Designing a minibinder for a Stage 0 sporulation protein A homolog

How can a small helical protein cover a surface that mixes oily and aromatic side chains with charges and exposed backbone? Burying nonpolar groups is usually favorable, but polar groups that lose water need new partners. Here an 88-residue minibinder meets that problem on a bacterial Stage 0 sporulation protein A homolog. Every structure and every effect on binding is computed, not measured.

Target sequence, possibly a single domain: MESIRILMAEDDDVDAMAIQRGFREAKILNEFVRAKDGIEALEIMRGQNGHKTIAPPYVVLLDLNMPRMDGFAFLDELRQDEKLQQMVVFVLTTSKDDEDRMRAYSKCIAGYIVKSEAGKGFANLIAMLDYYWRIVILP

Starting binder: SKELGRLLPKYAKKYWKLFQRLDKAQKMKEYNKIAKQLLDLFYESIKEFMEVGLIEERHKKMVKEAENFLKNVLEEYRKEVKAIDAAQ

A model of the two together, with the target as the first chain:
Amino acid sequence: MESIRILMAEDDDVDAMAIQRGFREAKILNEFVRAKDGIEALEIMRGQNGHKTIAPPYVVLLDLNMPRMDGFAFLDELRQDEKLQQMVVFVLTTSKDDEDRMRAYSKCIAGYIVKSEAGKGFANLIAMLDYYWRIVILP
Amino acid sequence: SKELGRLLPKYAKKYWKLFQRLDKAQKMKEYNKIAKQLLDLFYESIKEFMEVGLIEERHKKMVKEAENFLKNVLEEYRKEVKAIDAAQ
């Protein structure tokens, strides 16, 4: 049975590596596809990126603070896209700003995770949600 | 489906709050409370997913696998918290 993939929109290589290491340490081995900003993430999701692809089912890990297209602009694009508007998105970011949190939730995210507070619990959360998704889509 | 788009984020928020607390637990009393809440949340979610037709009897094997996964995760946390608690 194939586990869901994770599209990670994160511009900082150190943070991207730390996130993936946290998953491996929790023994959650879902495959990651890395986008360095929101524009690349959308290209990958729309099948318009010549080098990277991702096939459903997958979830998005989104950093709000990215160059060129910030995470809020990405969410706006996603929710207006007829084929992508129901995509499950978790925000994983450095921002502790309550305004950022409320704004992100107004754009229908599944969770807002401050990177400094993530721990292995986030990887376990993803693994739990993977079960719900696989159960629901099983023939 | 519309129900999956509603329910999955709802339970993701609840799971996240509990896993955040579990990551920070240092006493077995804290662990025991949070672990019960996580298991209760799992069973509540399965009930609701069944009520709306997203989970059916044919899925029972995978539901059991999910339950076992959660129990295994909780056992690993228990070992860690027990060691931290004993060191205090």

Each mutant is made from the baseline, the best design so far. Mutations are always in the binder, and the residues they contact belong to the target.

1. In the starting binder, K13 rests on the target's Y105, M62 lies against M1, Y131, I135 and L138, and V63 grazes I135. What do K13L, M62R and V63A do? Predicted affinity is essentially unchanged, so the baseline stays. L13 meets A110, and R62 hydrogen-bonds to the backbone of I135, L138 and P139. The binder's R58 and H59 lose bonds to that same stretch, so the gains may simply offset the losses.

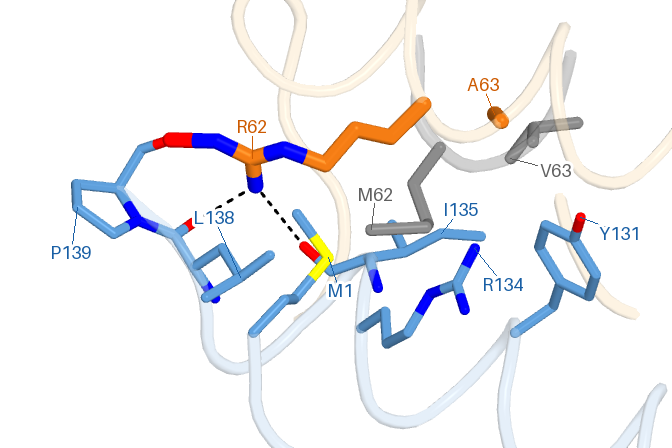
M62R and V63A near the target's I135, L138 and P139, with old side chains gray, new ones orange and target residues blue. Only one of the repeated predictions is pictured each time, with dashes for its possible hydrogen bonds; only those that persist from model to model count as bonds in the text.

2. K13 contacts the target's Y105, the loop residue I55 contacts I135, and V73 contacts N124. How do the aromatic replacements K13F, I55Y and V73Y fare? The mutant is predicted to bind more weakly. The old partners remain, and the tyrosines add hydrogen bonds to the Y132 backbone and to N124. The binder's Y15 loses M128, but the contacts offer no clear explanation.

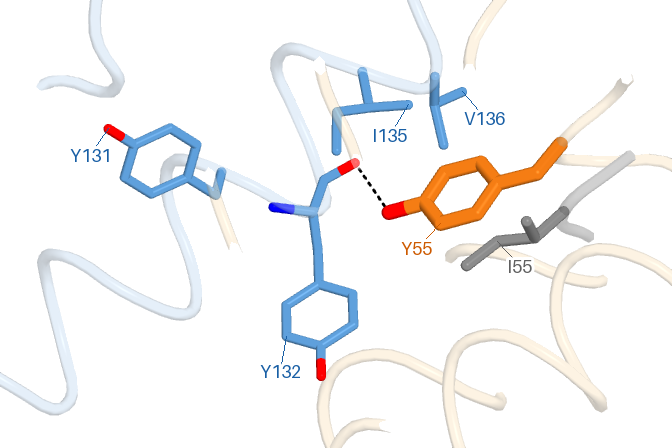
I55Y beside the target's Y132, I135 and V136.

3. A12 in helix 1 sits against the target's F90, A110 and L129, while R58 in helix 3 bonds to the backbone of L138 and P139. What follows from A12V and R58K? The pair is predicted to be tolerated, and the baseline stands. V12 touches F90 and L125, while K58 only brushes P139. There appears to be room for a slightly larger side chain at position 12.

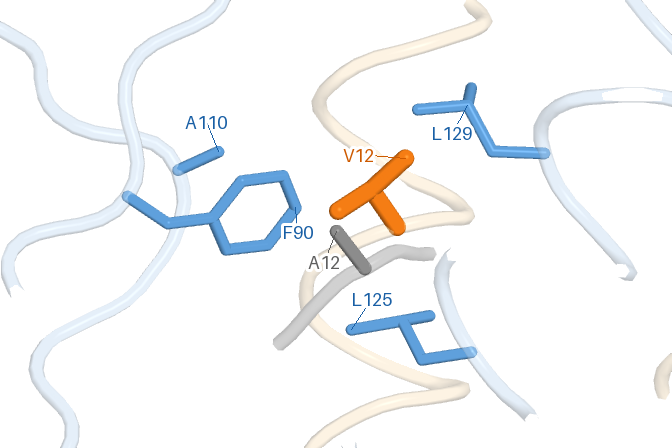
A12V among the target's F90, A110, L125 and L129.

4. P9 in helix 1 touches the target's A110, and M62 covers M1, Y131, I135 and L138. What is the effect of P9Q with M62K? Predicted affinity increases, and this mutant becomes the baseline. Q9 hydrogen-bonds to the C108 backbone, while K62 retains I135 and L138. Replacing proline may steady the helix, and lysine may suit the nearby end of the target chain, but neither mutation is tested alone.

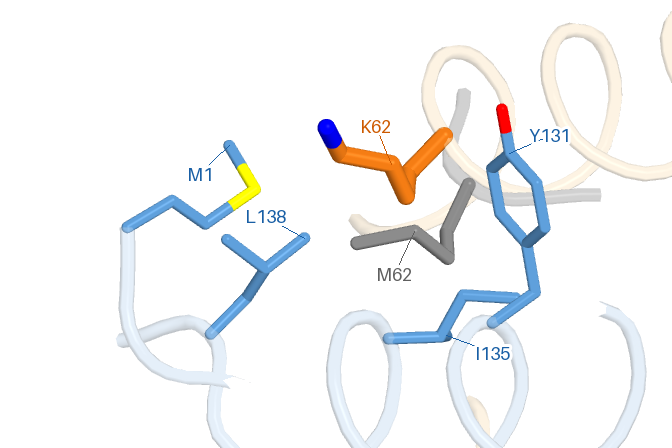
M62K with the target's M1, Y131, I135 and L138.

5. L4 leans on the target's W133 and V136, D23 bonds to the G121 backbone, and R58 to that of P139. What happens with L4G, D23Y and R58S? Together they are predicted to be damaging. G4 and S58 have no lasting partners, while Y23 lies on G121 and bonds to the E117 backbone. Uncovering the nonpolar patch at W133 is one plausible cost.

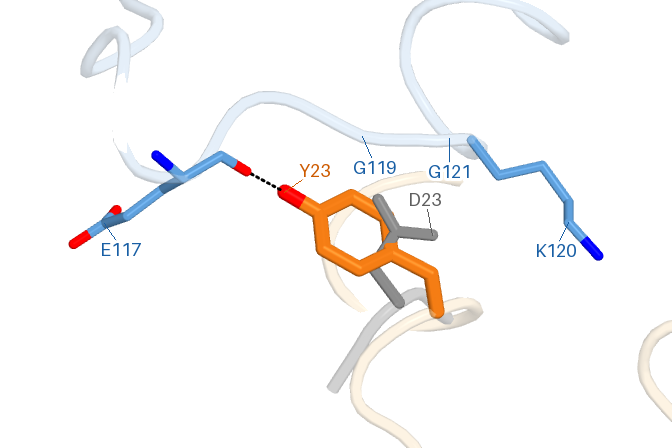
D23Y near the target's E117, G119, K120 and G121.

6. Q9 bonds to the target's C108 backbone, F49 in helix 2 covers Y132 and V136, and L54 in the loop also meets V136. How does a mutant with Q9S, F49L and L54E compare? It is predicted to bind worse. S9 lacks the backbone bond, L49 reaches only Y132, and E54 scarcely meets V136. A shorter side chain and a carboxylate probably make poor cover for that valine.

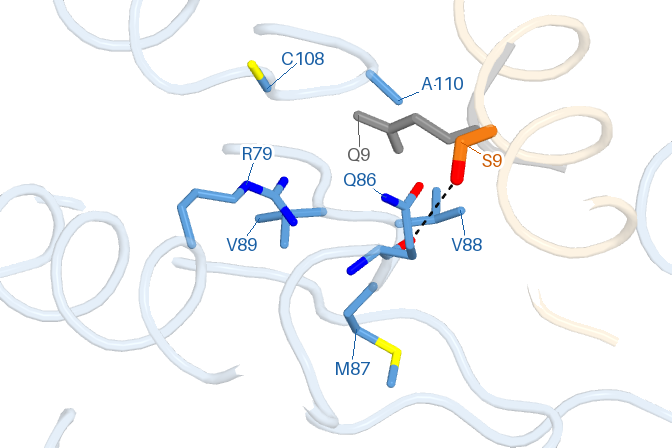
Q9S near the target's Q86, V88 and C108.

7. I55 rests on the target's I135, while E65 skims Y131 and A66 sits against it. Where do I55F, E65D and A66K lead? Predicted affinity decreases sharply. F55 keeps I135, D65 has no stable contact, and K66 lies against Y131 and I135. The binder's R58 also lets go of P139. Placing lysine's charge among nonpolar groups may be costly, though the other mutations could contribute.

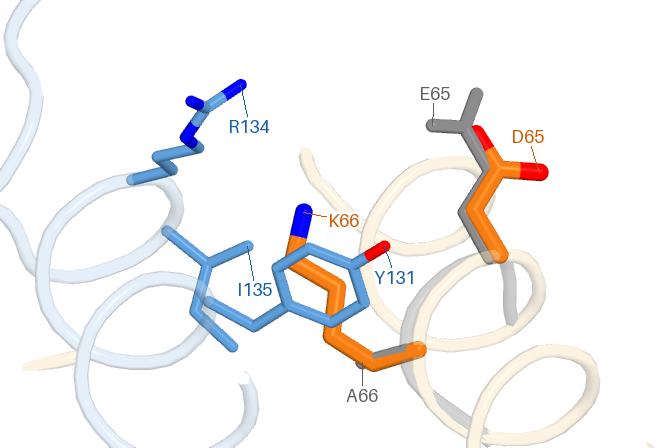
A66K and E65D beside the target's Y131, R134 and I135.

8. H59 and K62 in helix 3 both lie against the target's I135 and L138. What do H59K and K62Y bring? The mutant is predicted to bind about as well as the baseline and is not kept. K59 bonds to the backbone of I135 and L138, and Y62 rests on L138. This edge of the site seems to accept varied chemistry.

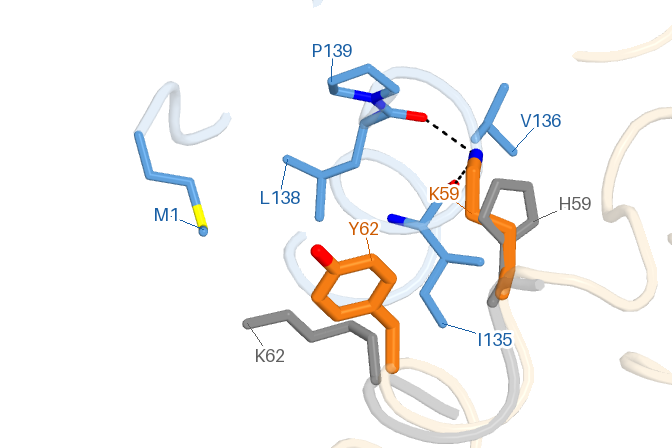
H59K and K62Y near the target's I135, L138 and P139.

9. Q9 bonds to the target's C108 backbone, and K13 touches A110. What comes of Q9Y and K13L? Predicted affinity holds level, and the baseline remains. Y9 lies over C108 and A110, and L13 over Y105 and A110. Either the new packing compensates for the lost hydrogen bond, or that bond contributes little.

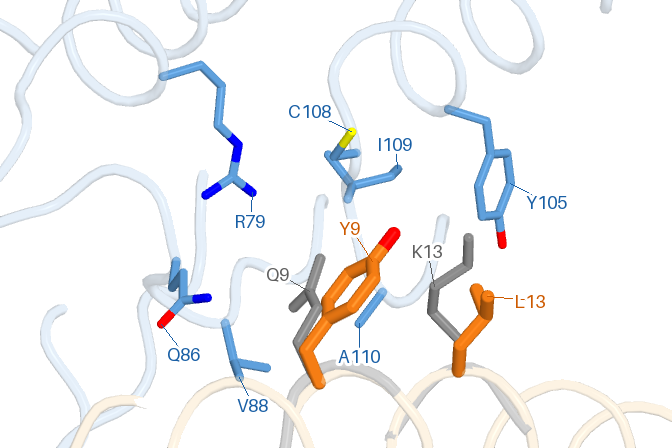
Q9Y and K13L beside the target's Y105, C108 and A110.

10. A12 contacts the target's L129, F42 contacts M128, and L54 contacts V136. How do A12G, F42Y and L54F affect binding? This combination is predicted to bind more weakly. Y42 and F54 keep their partners, but G12 makes only glancing contact with A110, L125 and L129. Glycine may leave a gap and loosen helix 1, although its effect is not isolated.

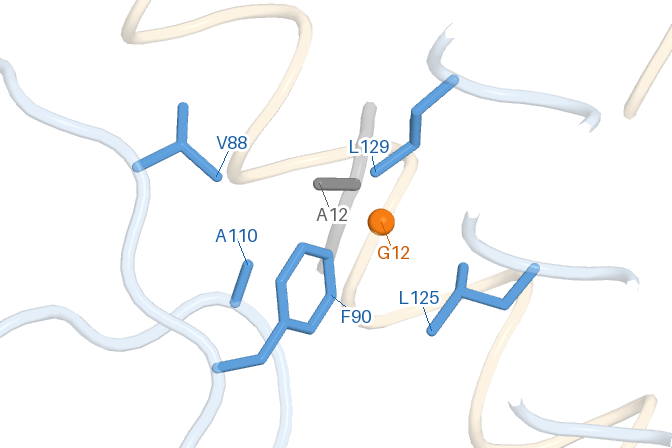
A12G facing the target's F90, A110, L125 and L129.

11. L4 lies on the target's W133 and V136, G5 hardly reaches Q86, and A66 touches Y131. What results from L4W, G5Q and A66L? The mutant is predicted to bind more tightly and becomes the baseline. W4 spreads over P57, Y132, W133 and V136, Q5 bonds to the Q86 backbone, and L66 nestles among M128, Y131, Y132 and I135. Fuller burial of nonpolar surface probably helps, but the credit belongs to the set.

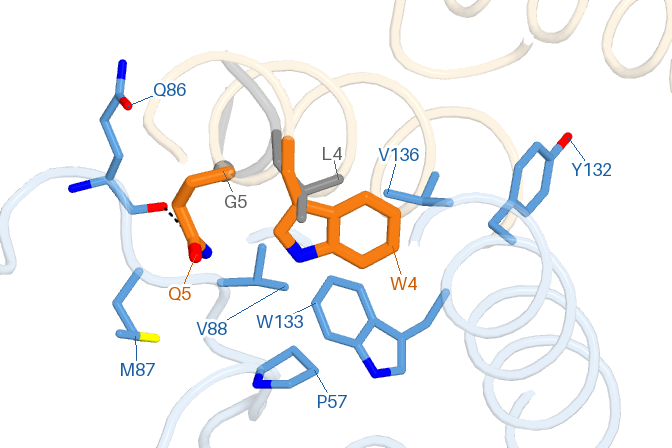
L4W and G5Q with the target's P57, Q86, W133 and V136.

12. K13 touches the target's A110, F19 covers G121, N124, L125 and M128, and D23 touches G119 and bonds to the G121 backbone. What do K13R, F19K and D23M do? They are predicted to be severely damaging. No reliable bound arrangement emerges, so new contacts cannot be assigned. A likely cause is the exchange of a well-packed ring at position 19 for a charge, perhaps compounded by losing the aspartate's bond.

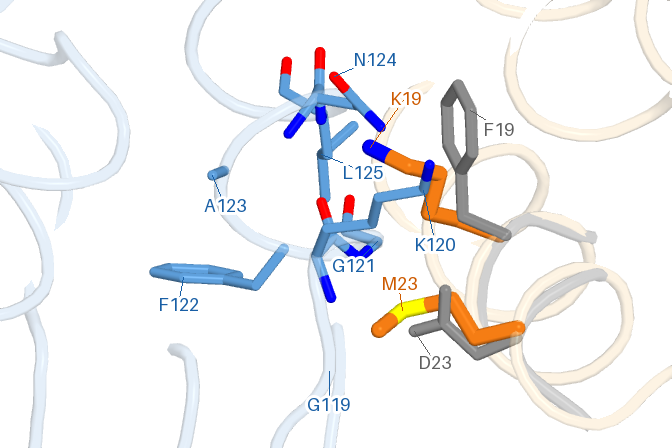
F19K and D23M, laid onto the earlier design's pose, near the target's G121, N124 and L125.

13. L8 meets the target's V88 and L129, Y15 lies on L125 and M128 and bonds to Y132, and R58 bonds to the L138 and P139 backbone. How do L8V, Y15F and R58L fare? They are predicted to be tolerated, leaving the baseline in place. V8 keeps its partners, F15 rests on M128 and Y132, and L58 only skims P139. The lost hydrogen bonds appear dispensable, though gains elsewhere, including the binder's Q9 bonding to C108, may compensate.

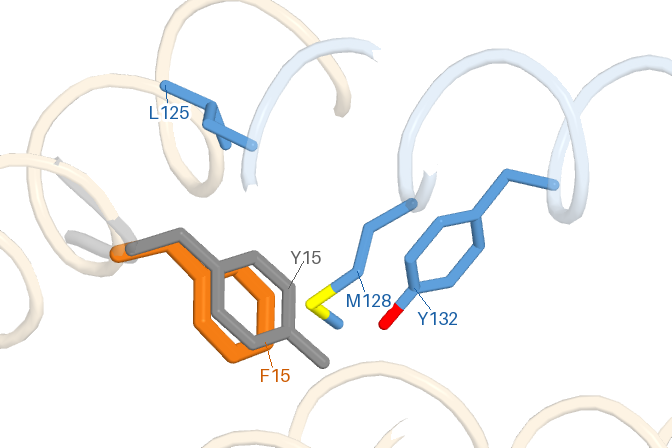
Y15F beside the target's L125, M128 and Y132.

14. A12 touches the target's L129, L54 touches V136, and E80 forms a salt bridge with K120. What is expected of A12G, L54E and E80A? The mutant is predicted to bind far worse. G12 and E54 retain only faint contacts, and the salt bridge is gone. A12G and L54E each appear in an earlier mutant with lower predicted affinity, which suggests that lost nonpolar packing matters without separating it from the lost charge pair.

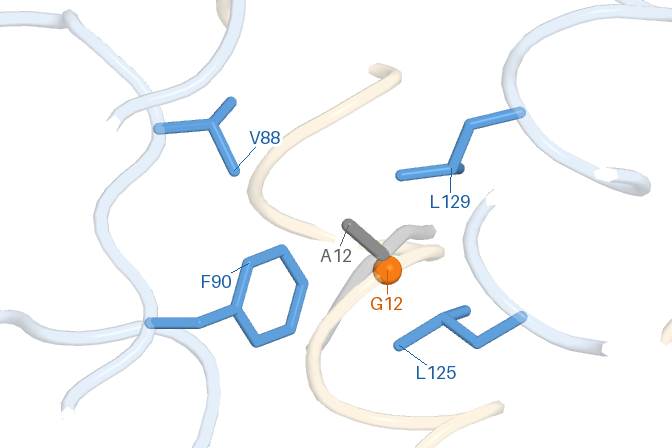
A12G with the target's V88, F90, L125 and L129.

15. I55 sits on the target's I135, and E65 lightly brushes Y131. What happens with I55G and E65Y? Predicted affinity decreases steeply. Y65 settles against Y131, but G55 has no lasting contact, and the binder's L8 loses V88 and L129. Glycine probably both uncovers I135 and makes the loop more flexible, outweighing any benefit from the new ring.

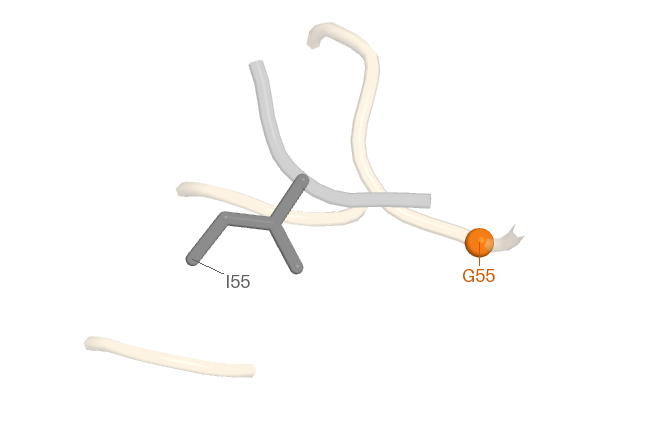
I55G, with the old binder laid onto the new pose and no target residue close enough to draw.

16. K2 and E65 just graze the target's Q86 and Y131, respectively, while E80 pairs with K120. How do K2W, E65V and E80K compare with the baseline? The mutant is predicted to bind more weakly. W2 and V65 now rest against those neighbors, but K80 has no steady partner, and the binder's W4 loses P57 and Y132. Replacing a salt bridge with like charges is a plausible cause.

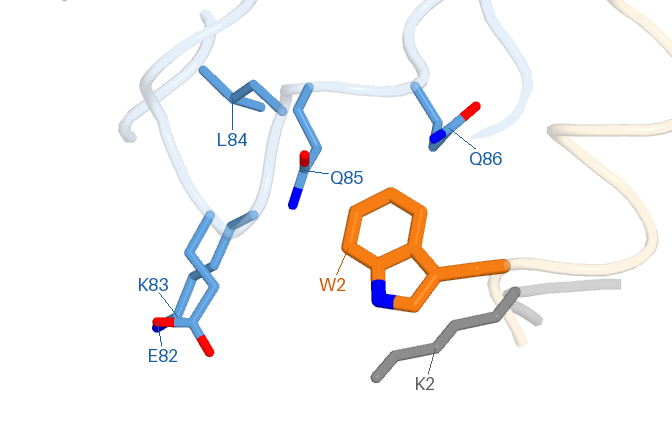
K2W near the target's K83, Q85 and Q86.

17. F19 lies across the target's G121, N124, L125 and M128, while F42 in helix 2 scarcely reaches Y132. What follows from F19W and F42E? The pair is predicted to be highly damaging. Both positions keep their partners, although the binder's W4 and Q5 lose contacts, so the local contacts do not explain the result. Tryptophan may be too bulky, or glutamate may disturb packing between the binder's own helices.

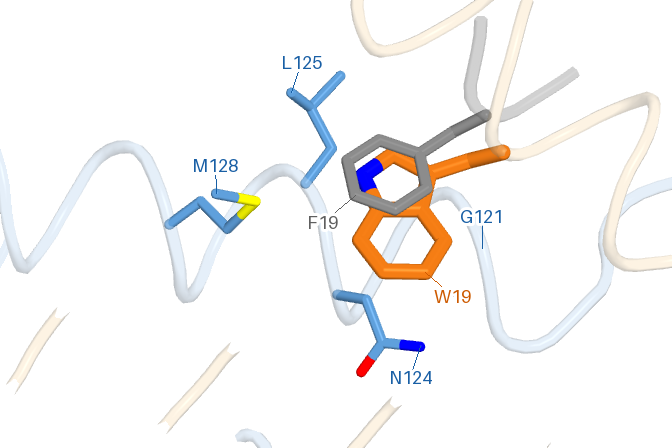
F19W against the target's G121, N124, L125 and M128.

The best design is mutant 11, which carries P9Q and M62K together with L4W, G5Q and A66L. It is predicted to bind far more tightly than the starting binder, and its interface is modelled with confidence.

Final binder: SKEWQRLLQKYAKKYWKLFQRLDKAQKMKEYNKIAKQLLDLFYESIKEFMEVGLIEERHKKKVKELENFLKNVLEEYRKEVKAIDAAQ

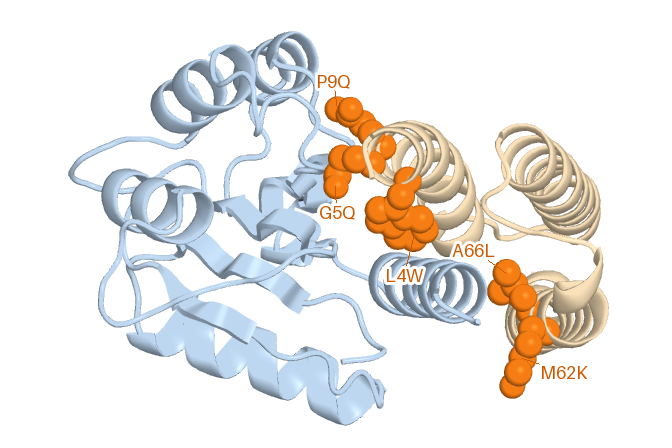
The whole final complex, with the target pale blue, the binder pale orange and side chains that differ from the start as orange spheres.

What does this target want from a binder? The predictions favor continuous nonpolar cover over its helical surface from L125 to V136. In the binder's helix 1, that means a large aromatic at position 4, an aliphatic residue at 8, alanine or valine at 12, and rings at 15, 16 and 19, with phenylalanine the best-supported choice at 19. The binder's F49, L54, I55, L66 and F69 continue that cover. Some of these, including W16 and F69, are never mutated, so their roles rest on modelled contacts alone.

Around the rim, the favored design uses polar side chains: Q5 and D23 bond to the target's backbone, Y77 bonds to the target's G121 and N124, and E80 pairs with the target's K120. Binder positions 9, 13, 58, 59 and 62 appear more permissive, and extra hydrogen bonds do not by themselves raise predicted affinity.

Because the mutations come in groups, individual warnings are inferences. The predictions argue against glycine at binder positions 4, 12 and 55, against charges at 19, 42, 54 and 66, and against giving up the negative charge at 80.